Nanobody substitutions against an Acidianus dinitrogenase cofactor biosynthesis protein

The target is a dinitrogenase iron-molybdenum cofactor biosynthesis domain-containing protein from Acidianus.

Target sequence: MIICTSVNERYELEIFPKAKFLILYDTDKKEIIKEIRNTEHSRPKVTKKCLELNPEVLLAPHGSLCFPSYSMAKRAGVKILIDNPNKSLNEINPWNVNMKEVVYSSFLAIYQRFSNHY

Starting nanobody, numbered sequentially along the chain: QVQLVESGGRLVQTGGSLRLSCAASGDTFGINNSGWFRQAPGKEREFVAAINTGNGNTNYADSVAGRFTISRDNAKNTVALQMNSLKPEDTAIYYCRALEIDTTIDLYAYWGQGTQVTVSS

Co-folded model of the target and the binder:
Amino acid sequence: MIICTSVNERYELEIFPKAKFLILYDTDKKEIIKEIRNTEHSRPKVTKKCLELNPEVLLAPHGSLCFPSYSMAKRAGVKILIDNPNKSLNEINPWNVNMKEVVYSSFLAIYQRFSNHY
Amino acid sequence: QVQLVESGGRLVQTGGSLRLSCAASGDTFGINNSGWFRQAPGKEREFVAAINTGNGNTNYADSVAGRFTISRDNAKNTVALQMNSLKPEDTAIYYCRALEIDTTIDLYAYWGQGTQVTVSS
Repeated sequence: MIICTSVNERYELEIFPKAKFLILYDTDKKEIIKEIRNTEHSRPKVTKKCLELNPEVLLAPHGSLCFPSYSMAKRAGVKILIDNPNKSLNEINPWNVNMKEVVYSSFLAIYQRFSNHY
Repeated sequence: QVQLVESGGRLVQTGGSLRLSCAASGDTFGINNSGWFRQAPGKEREFVAAINTGNGNTNYADSVAGRFTISRDNAKNTVALQMNSLKPEDTAIYYCRALEIDTTIDLYAYWGQGTQVTVSS
């Protein structure tokens, strides 16, 4: 499976706003096909950057896929999977997105916006 | 508006080849990512292949890698899918999709009506 996902400096899954890199990753070959530095701190802009890489699957780390990100990925026809932050790429065992995930990620985005209000 | 029309779907035998074409019309300025998806009976629509028209980078689903080739003719505003070594499991309705990314703060997706590909044993 060719996924786009986001990782920290140790190449562990990290939510979109905190991630250091976006990667296009082949889960069967266990190979990073492309890596770009993440310069975006909003979930929808990171999602758009992932979709620009033409992935088969968007693997959104839990807490990343707010409603605008979900809507964008659904319109693009990309399959959406979720896994927990802090997993290494060889440990991923993702599950299908559901609306509980989207609602959670949307509330987290609002909370982080107010908490980081400077 | 952008309209996409697929063509080339037909019945072929296992091991055969087929070329699909997707013609884009309307306001095609800003279209820079194109791709093919497919939906078999009783299954969800799945990714097949995509091409970035700006840099030519291609991605393929593992199930079609090495057998299918996506290409774009910018002069004709067409995207093609060359399908070789066809298998019965490739039987599906094939949809063309185009993305308009770098001209908006959002993403717009355009879909064709689909073309039926049937691979017989």

All structures and binding outcomes here are computed predictions rather than experimental measurements.

The first variant changes the binder's Ala50 to Ile in CDR2, where alanine rests against the target's loop residue Asn54. Predicted affinity falls sharply. No reliable pose emerges, and the branched side chain may be too bulky beside Asn54.

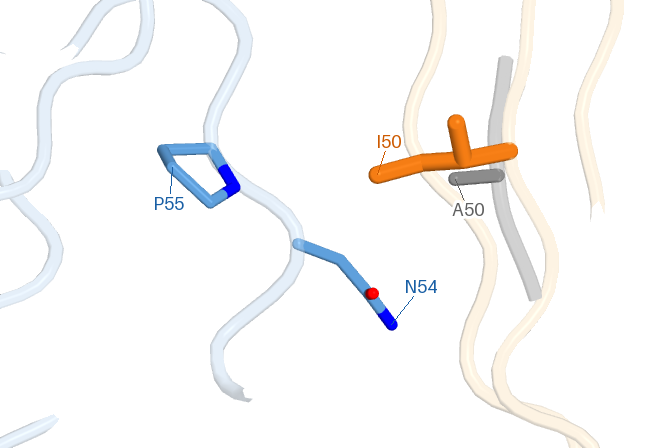
Ala50 to Ile near target Asn54 and Pro55, with the old side chain gray, the new one orange and target residues blue. Each close-up shows one of several predicted models, with close polar atoms joined by dashes; the text follows the consensus of the predictions, so the two can differ.

Again from the starting design, Asp106 goes to Glu and Leu107 to Asn in CDR3. Asp106 forms a salt bridge with target Arg75, while Leu107 lies against target Leu51 and Met72 and hydrogen-bonds to Arg75 through its backbone. This is a much poorer predicted binder. Its placement is uncertain; a longer acid could misalign the bridge, or a polar amide could suit the hydrophobic patch badly.

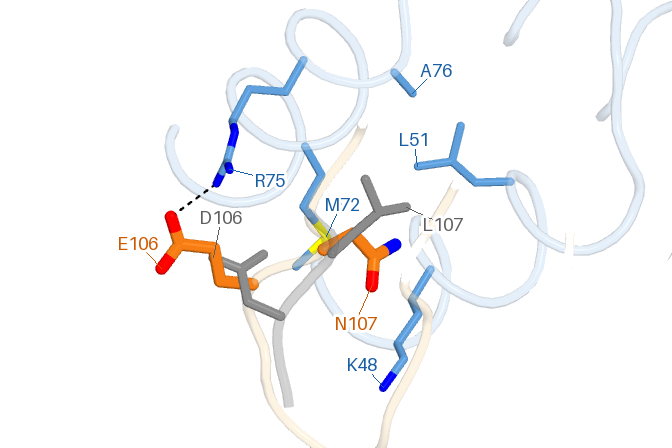
Asp106 to Glu and Leu107 to Asn, with target Leu51, Met72 and Arg75.

Next, Asn33 to Gly in CDR1 is paired with Ile101 to Leu in CDR3. Asn33 hydrogen-bonds to target Asn54, and Ile101 sits against target Glu52. Predicted affinity is higher, and this variant becomes the parent. Gly33 only grazes Asn54, while Leu101 keeps the Glu52 contact. Leucine may fit that helix better, though neither substitution is tested alone.

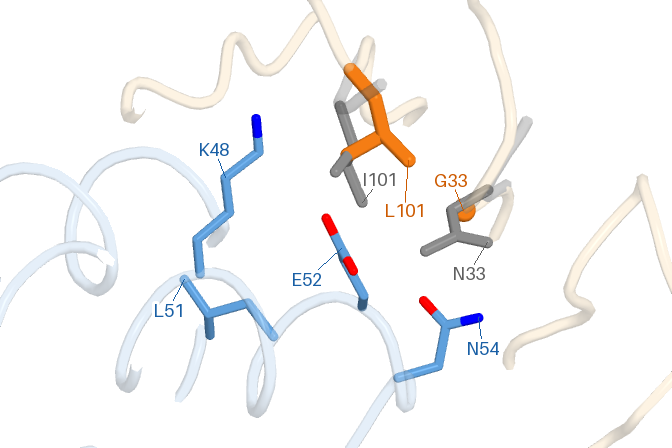
Asn33 to Gly and Ile101 to Leu, with target Lys48, Glu52 and Asn54.

On this parent, Gly33, with its faint Asn54 contact, goes to Thr, and CDR3's Thr104, whose backbone hydrogen-bonds to target Lys48, goes to Gly. The pair is predicted to boost binding and is carried forward. Thr33 nestles against Asn54 and hydrogen-bonds to it, although the binder's Arg97 loses its own bond there. Gly104 keeps the backbone bond. The restored contact at 33 or greater loop freedom at 104 could explain the gain.

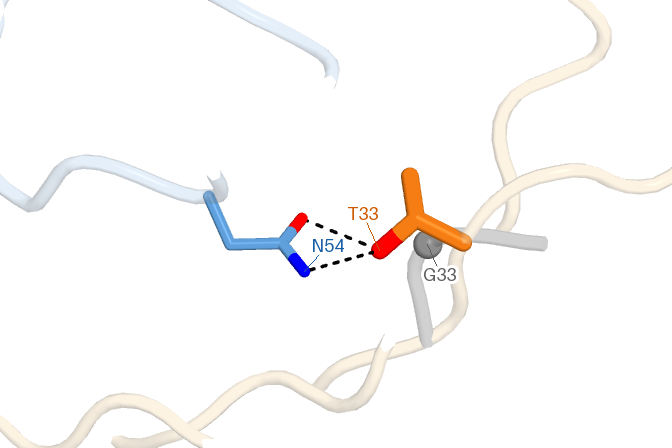
Gly33 to Thr beside target Asn54.

The following variant takes Asn57 to Thr in CDR2 and Asp106 to Ser. Asn57 brushes target Lys34 and Asn54; Asp106 now has a backbone bond to Lys48 as well as its salt bridge. Predicted affinity is far lower. Thr57 makes no lasting contact and Ser106 merely skims Lys48, though the binder's Ile105 gains contact with target Pro44. Losing the charge pair is the likeliest cause.

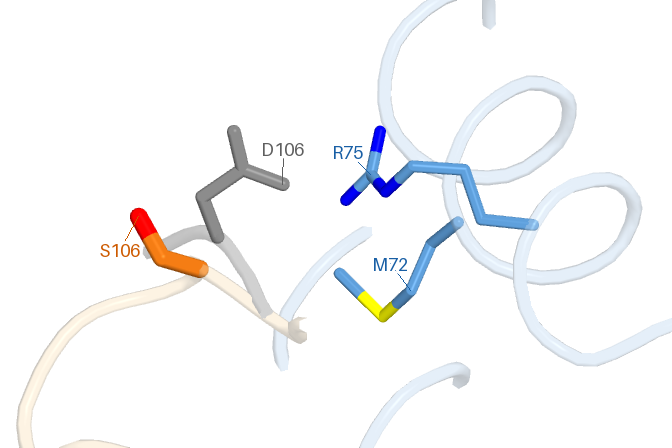
Asp106 to Ser near target Met72 and Arg75.

Ile105 to Phe alters a CDR3 residue in light contact with target Pro44, Lys45, Lys48 and Met72. It is predicted to diminish binding greatly. The ring does settle against Pro44 and Lys45, so the contacts offer no clear explanation.

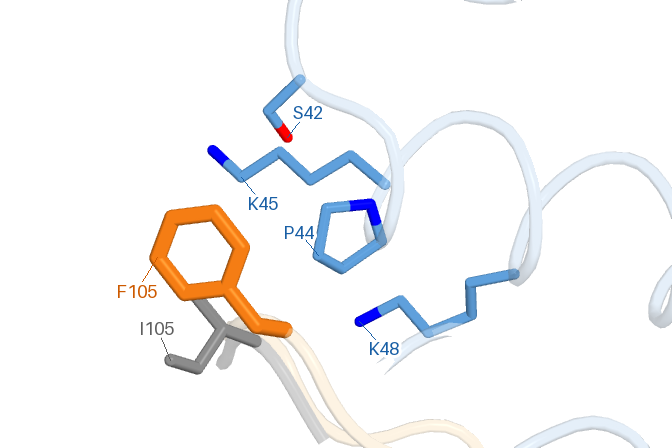
Ile105 to Phe, with target Pro44, Lys45 and Lys48.

In CDR2, Asn59 goes to Tyr. The asparagine lies against target Asn54 and hydrogen-bonds to the backbone of Leu53 and Asn54. Predicted affinity falls steeply, and the pose becomes unreliable. A long aromatic side chain probably cannot reproduce the bonds of a short amide.

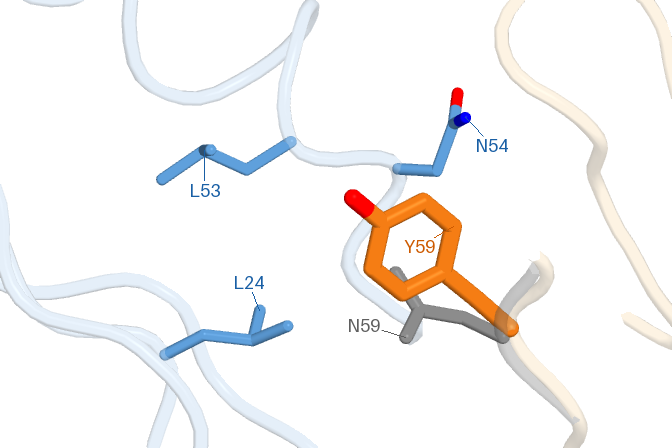
Asn59 to Tyr, overlaid on the parent's pose, with target Leu24, Leu53 and Asn54.

Arg97 to His changes a CDR3 residue that leans on target Ala76 and hydrogen-bonds to its backbone. The result is a far poorer predicted binder, with no dependable pose. Histidine likely lacks the reach to bond with the end of that helix.

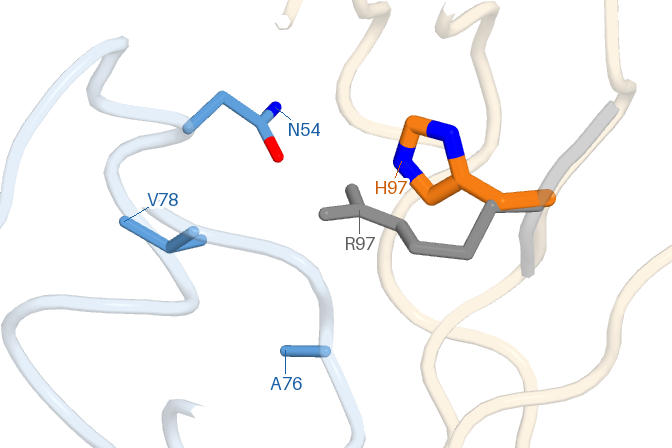
Arg97 to His, overlaid on the parent's pose, with target Asn54, Ala76 and Val78.

Another variant takes Arg97, the partner of Ala76, to Leu, and CDR3's Thr103, which grazes target Lys48, to Val. Predicted affinity is much lower. The binding mode is unresolved. Leucine's side chain cannot donate a hydrogen bond, a plausible cause, though Val103 may contribute.

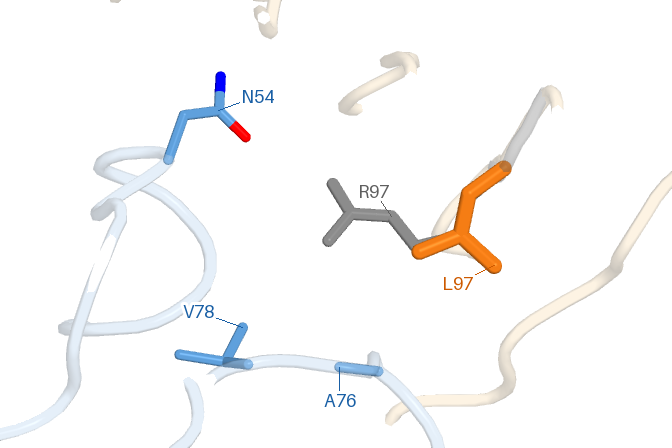
Arg97 to Leu, overlaid on the parent's pose, with target Asn54, Ala76 and Val78.

Leu101 to Ala and Leu107 to Gly come together. Leu101 contacts target Glu52 and Leu107 contacts Met72, and their backbones bond to Lys48 and Arg75 respectively. Predicted affinity drops a long way, leaving the placement in doubt. Trimming both leucines probably removes too much hydrophobic surface from the two target helices.

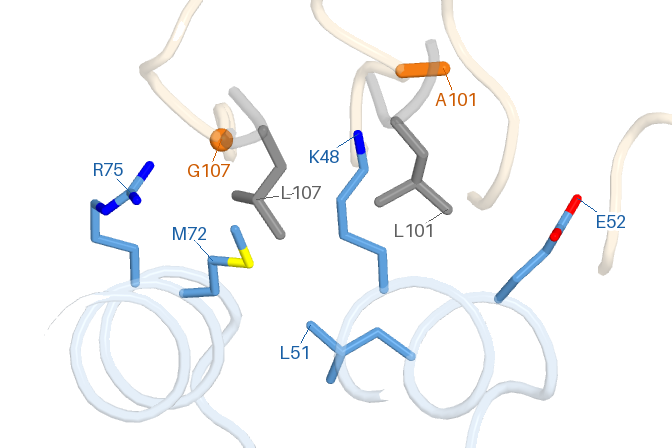
Leu101 to Ala and Leu107 to Gly, overlaid on the parent's pose, with target Lys48, Glu52, Met72 and Arg75.

Next, Leu101, beside Glu52, goes to Phe, and Asp106, bridged to Arg75, goes to Arg. These are predicted to diminish binding severely. Phe101 spreads over target Lys48, Leu51 and Glu52 without the backbone bond, and Ile105 meets Pro44, but Arg106 finds no stable partner. Repulsion from Arg75 may outweigh any added packing.

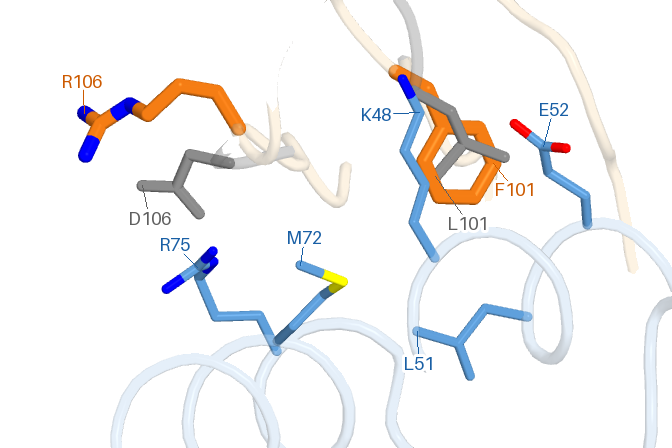
Leu101 to Phe and Asp106 to Arg, with target Lys48, Leu51, Glu52 and Arg75.

The binder's Ile51, a CDR2 residue just reaching target Asn54, goes to Arg, while Leu107, against Met72, goes to Ala. This variant is a much poorer predicted binder. Arg51 remains peripheral and Ala107 keeps both the Met72 contact and its backbone bond, but framework Phe37 loses contact with target Gly77. Alanine may fill the space less well, or arginine may disturb the nanobody's core.

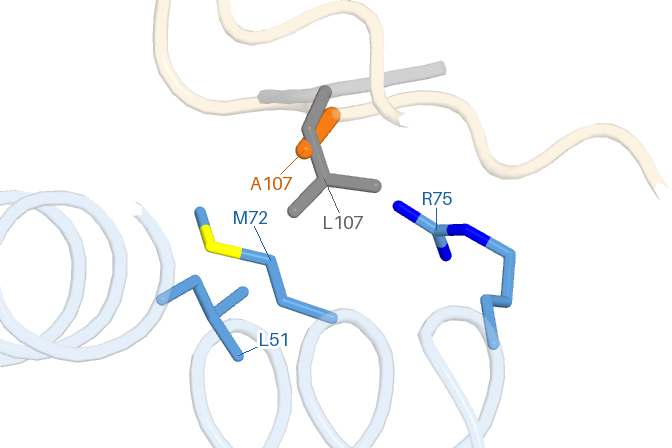
Leu107 to Ala, with target Leu51, Met72 and Arg75.

Arg97 to Ala is combined with Gly104 to Thr, at residues bonded to target Ala76 and Lys48 respectively. Predicted affinity is far lower, and no trustworthy pose is found. Since the starting design docks with Thr104, the missing arginine is the stronger suspect.

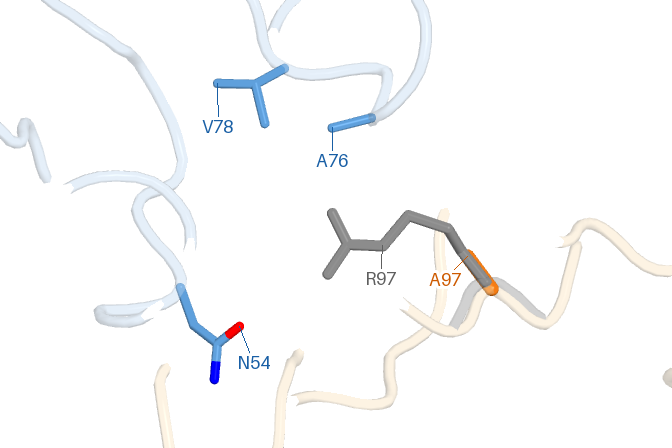
Arg97 to Ala, overlaid on the parent's pose, with target Asn54, Ala76 and Val78.

Leu101, which contacts Glu52 and bonds to Lys48 through its backbone, goes to Trp on its own. Predicted affinity falls heavily. The complex is poorly defined, suggesting that an indole is too large against this helix.

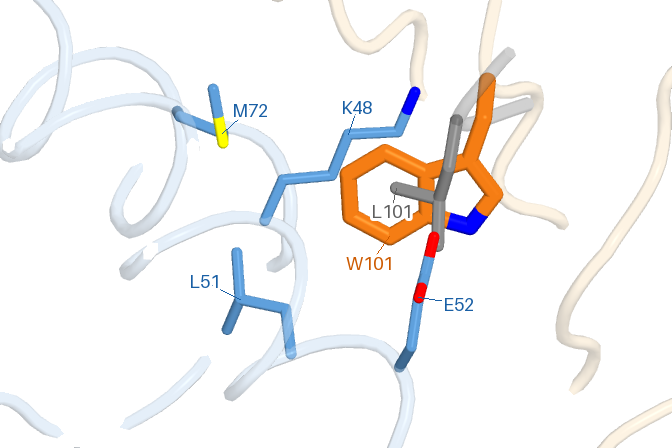
Leu101 to Trp, with target Lys48, Leu51 and Glu52.

Thr33 to Ser and Asn59 to Phe change residues that both hydrogen-bond to target Asn54, with Asn59 also bonding to Leu53. The pair is predicted to diminish binding markedly, and the pose is uncertain. Phenylalanine cannot make the amide's bonds, which fits the tyrosine result; serine's share is unknown.

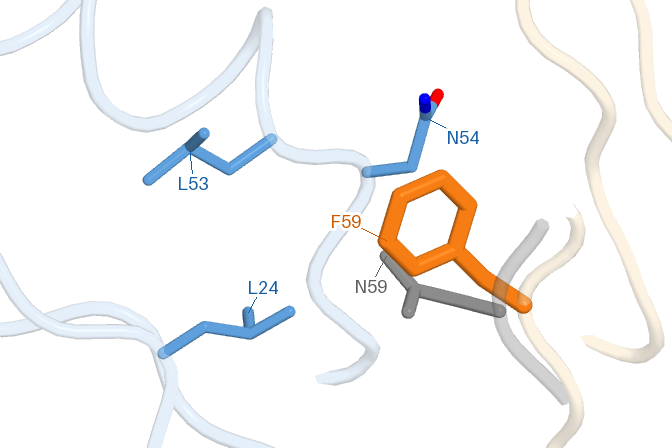
Asn59 to Phe, with target Leu24, Leu53 and Asn54.

The binder's Ile51, at the edge of Asn54, goes to Leu, and Asp106, paired with Arg75, goes to Asn. Predicted affinity is much lower. The new leucine stays marginal, Asn106 only brushes Lys48, and Ile105 again meets Pro44. Asparagine keeps aspartate's shape, which points to the lost charge, although the change at 51 may also count.

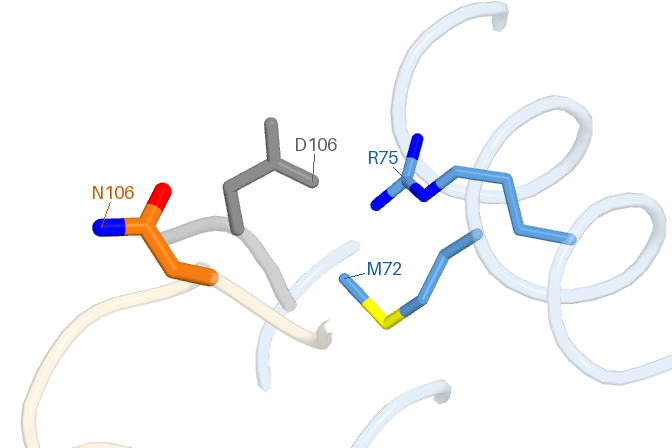
Asp106 to Asn near target Met72 and Arg75.

Ala50 to Gly removes the methyl group resting against target Asn54. This is a better predicted binder and becomes the parent. Gly50 hardly reaches Asn54, but framework Phe47 now lies against that residue and Arg97 regains its hydrogen bond to it. The extra room probably lets Asn54 settle among these neighbours, consistent with isoleucine crowding it.

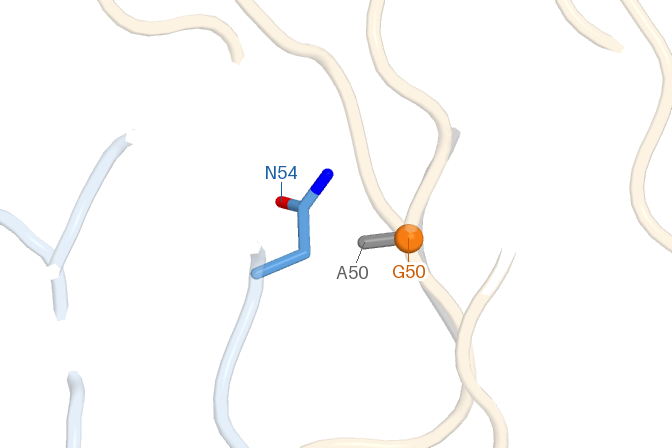
Ala50 to Gly beside target Asn54.

On that parent, the binder's Ser34 in CDR1 goes to Gly and its Ile51 to Leu; both touch target Asn54 only lightly. Predicted affinity falls sharply. The new residues remain peripheral, yet Thr33 loses its bond to Asn54 and Phe47 its contact there. Leu107 gains contact with target Leu51 and framework Asp62 is no longer close to target Glu56, evidently without compensating. The substitutions may shift the strands that support the Asn54 site.

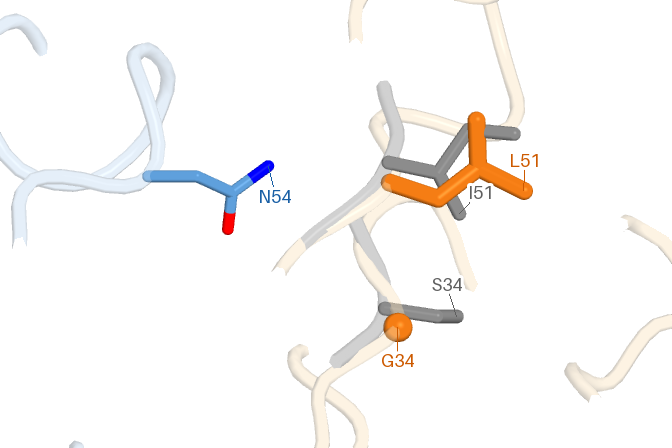
Ser34 to Gly and Ile51 to Leu near target Asn54.

The best design overall carries Asn33 to Thr, Ala50 to Gly, Ile101 to Leu and Thr104 to Gly. Its predicted affinity is far higher than the starting design's, and its interface is modelled with confidence.

Final sequence: QVQLVESGGRLVQTGGSLRLSCAASGDTFGINTSGWFRQAPGKEREFVAGINTGNGNTNYADSVAGRFTISRDNAKNTVALQMNSLKPEDTAIYYCRALELDTGIDLYAYWGQGTQVTVSS

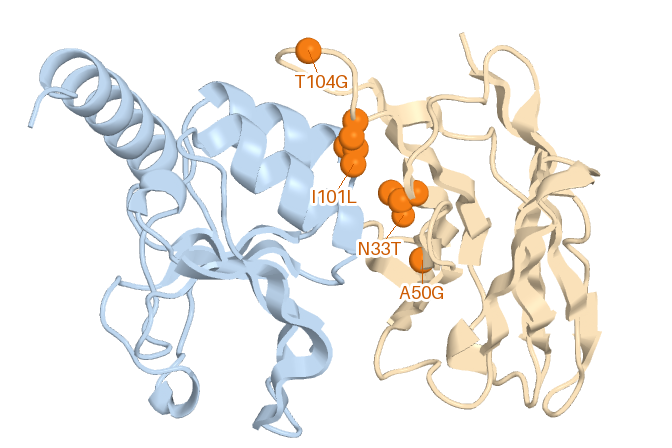
The final complex, with the target pale blue, the binder pale orange and side chains that differ from the start as orange spheres.

The predictions favor a binder that leaves room for target Asn54 and surrounds it with hydrogen bonds: glycine at 50, a small polar threonine at 33, a short amide at 59 and a long arginine at 97, which also reaches the Ala76 backbone. Target Arg75 appears to want aspartate at 106. Leucines at 101 and 107 suit the helical surface at Glu52 and Met72, while the backbone at 101, 104 and 106 bonds to Lys48. The binder's Phe37, Phe47, Leu99, Ala109 and Trp111 supply further packing, though none is varied. Also untested is Asp62, which bonds to the target's Met1 backbone but sits near the like charges of Asp26, Asp28 and Glu56.

The predictions disfavor bulk at binder position 50, aromatic rings at 59, 101 and 105, and replacing Arg97 with a shorter residue. Variants that alter Asp106, Leu107 or Ile51 all have much lower predicted affinity too, although each carries a second substitution, so that caution is less certain.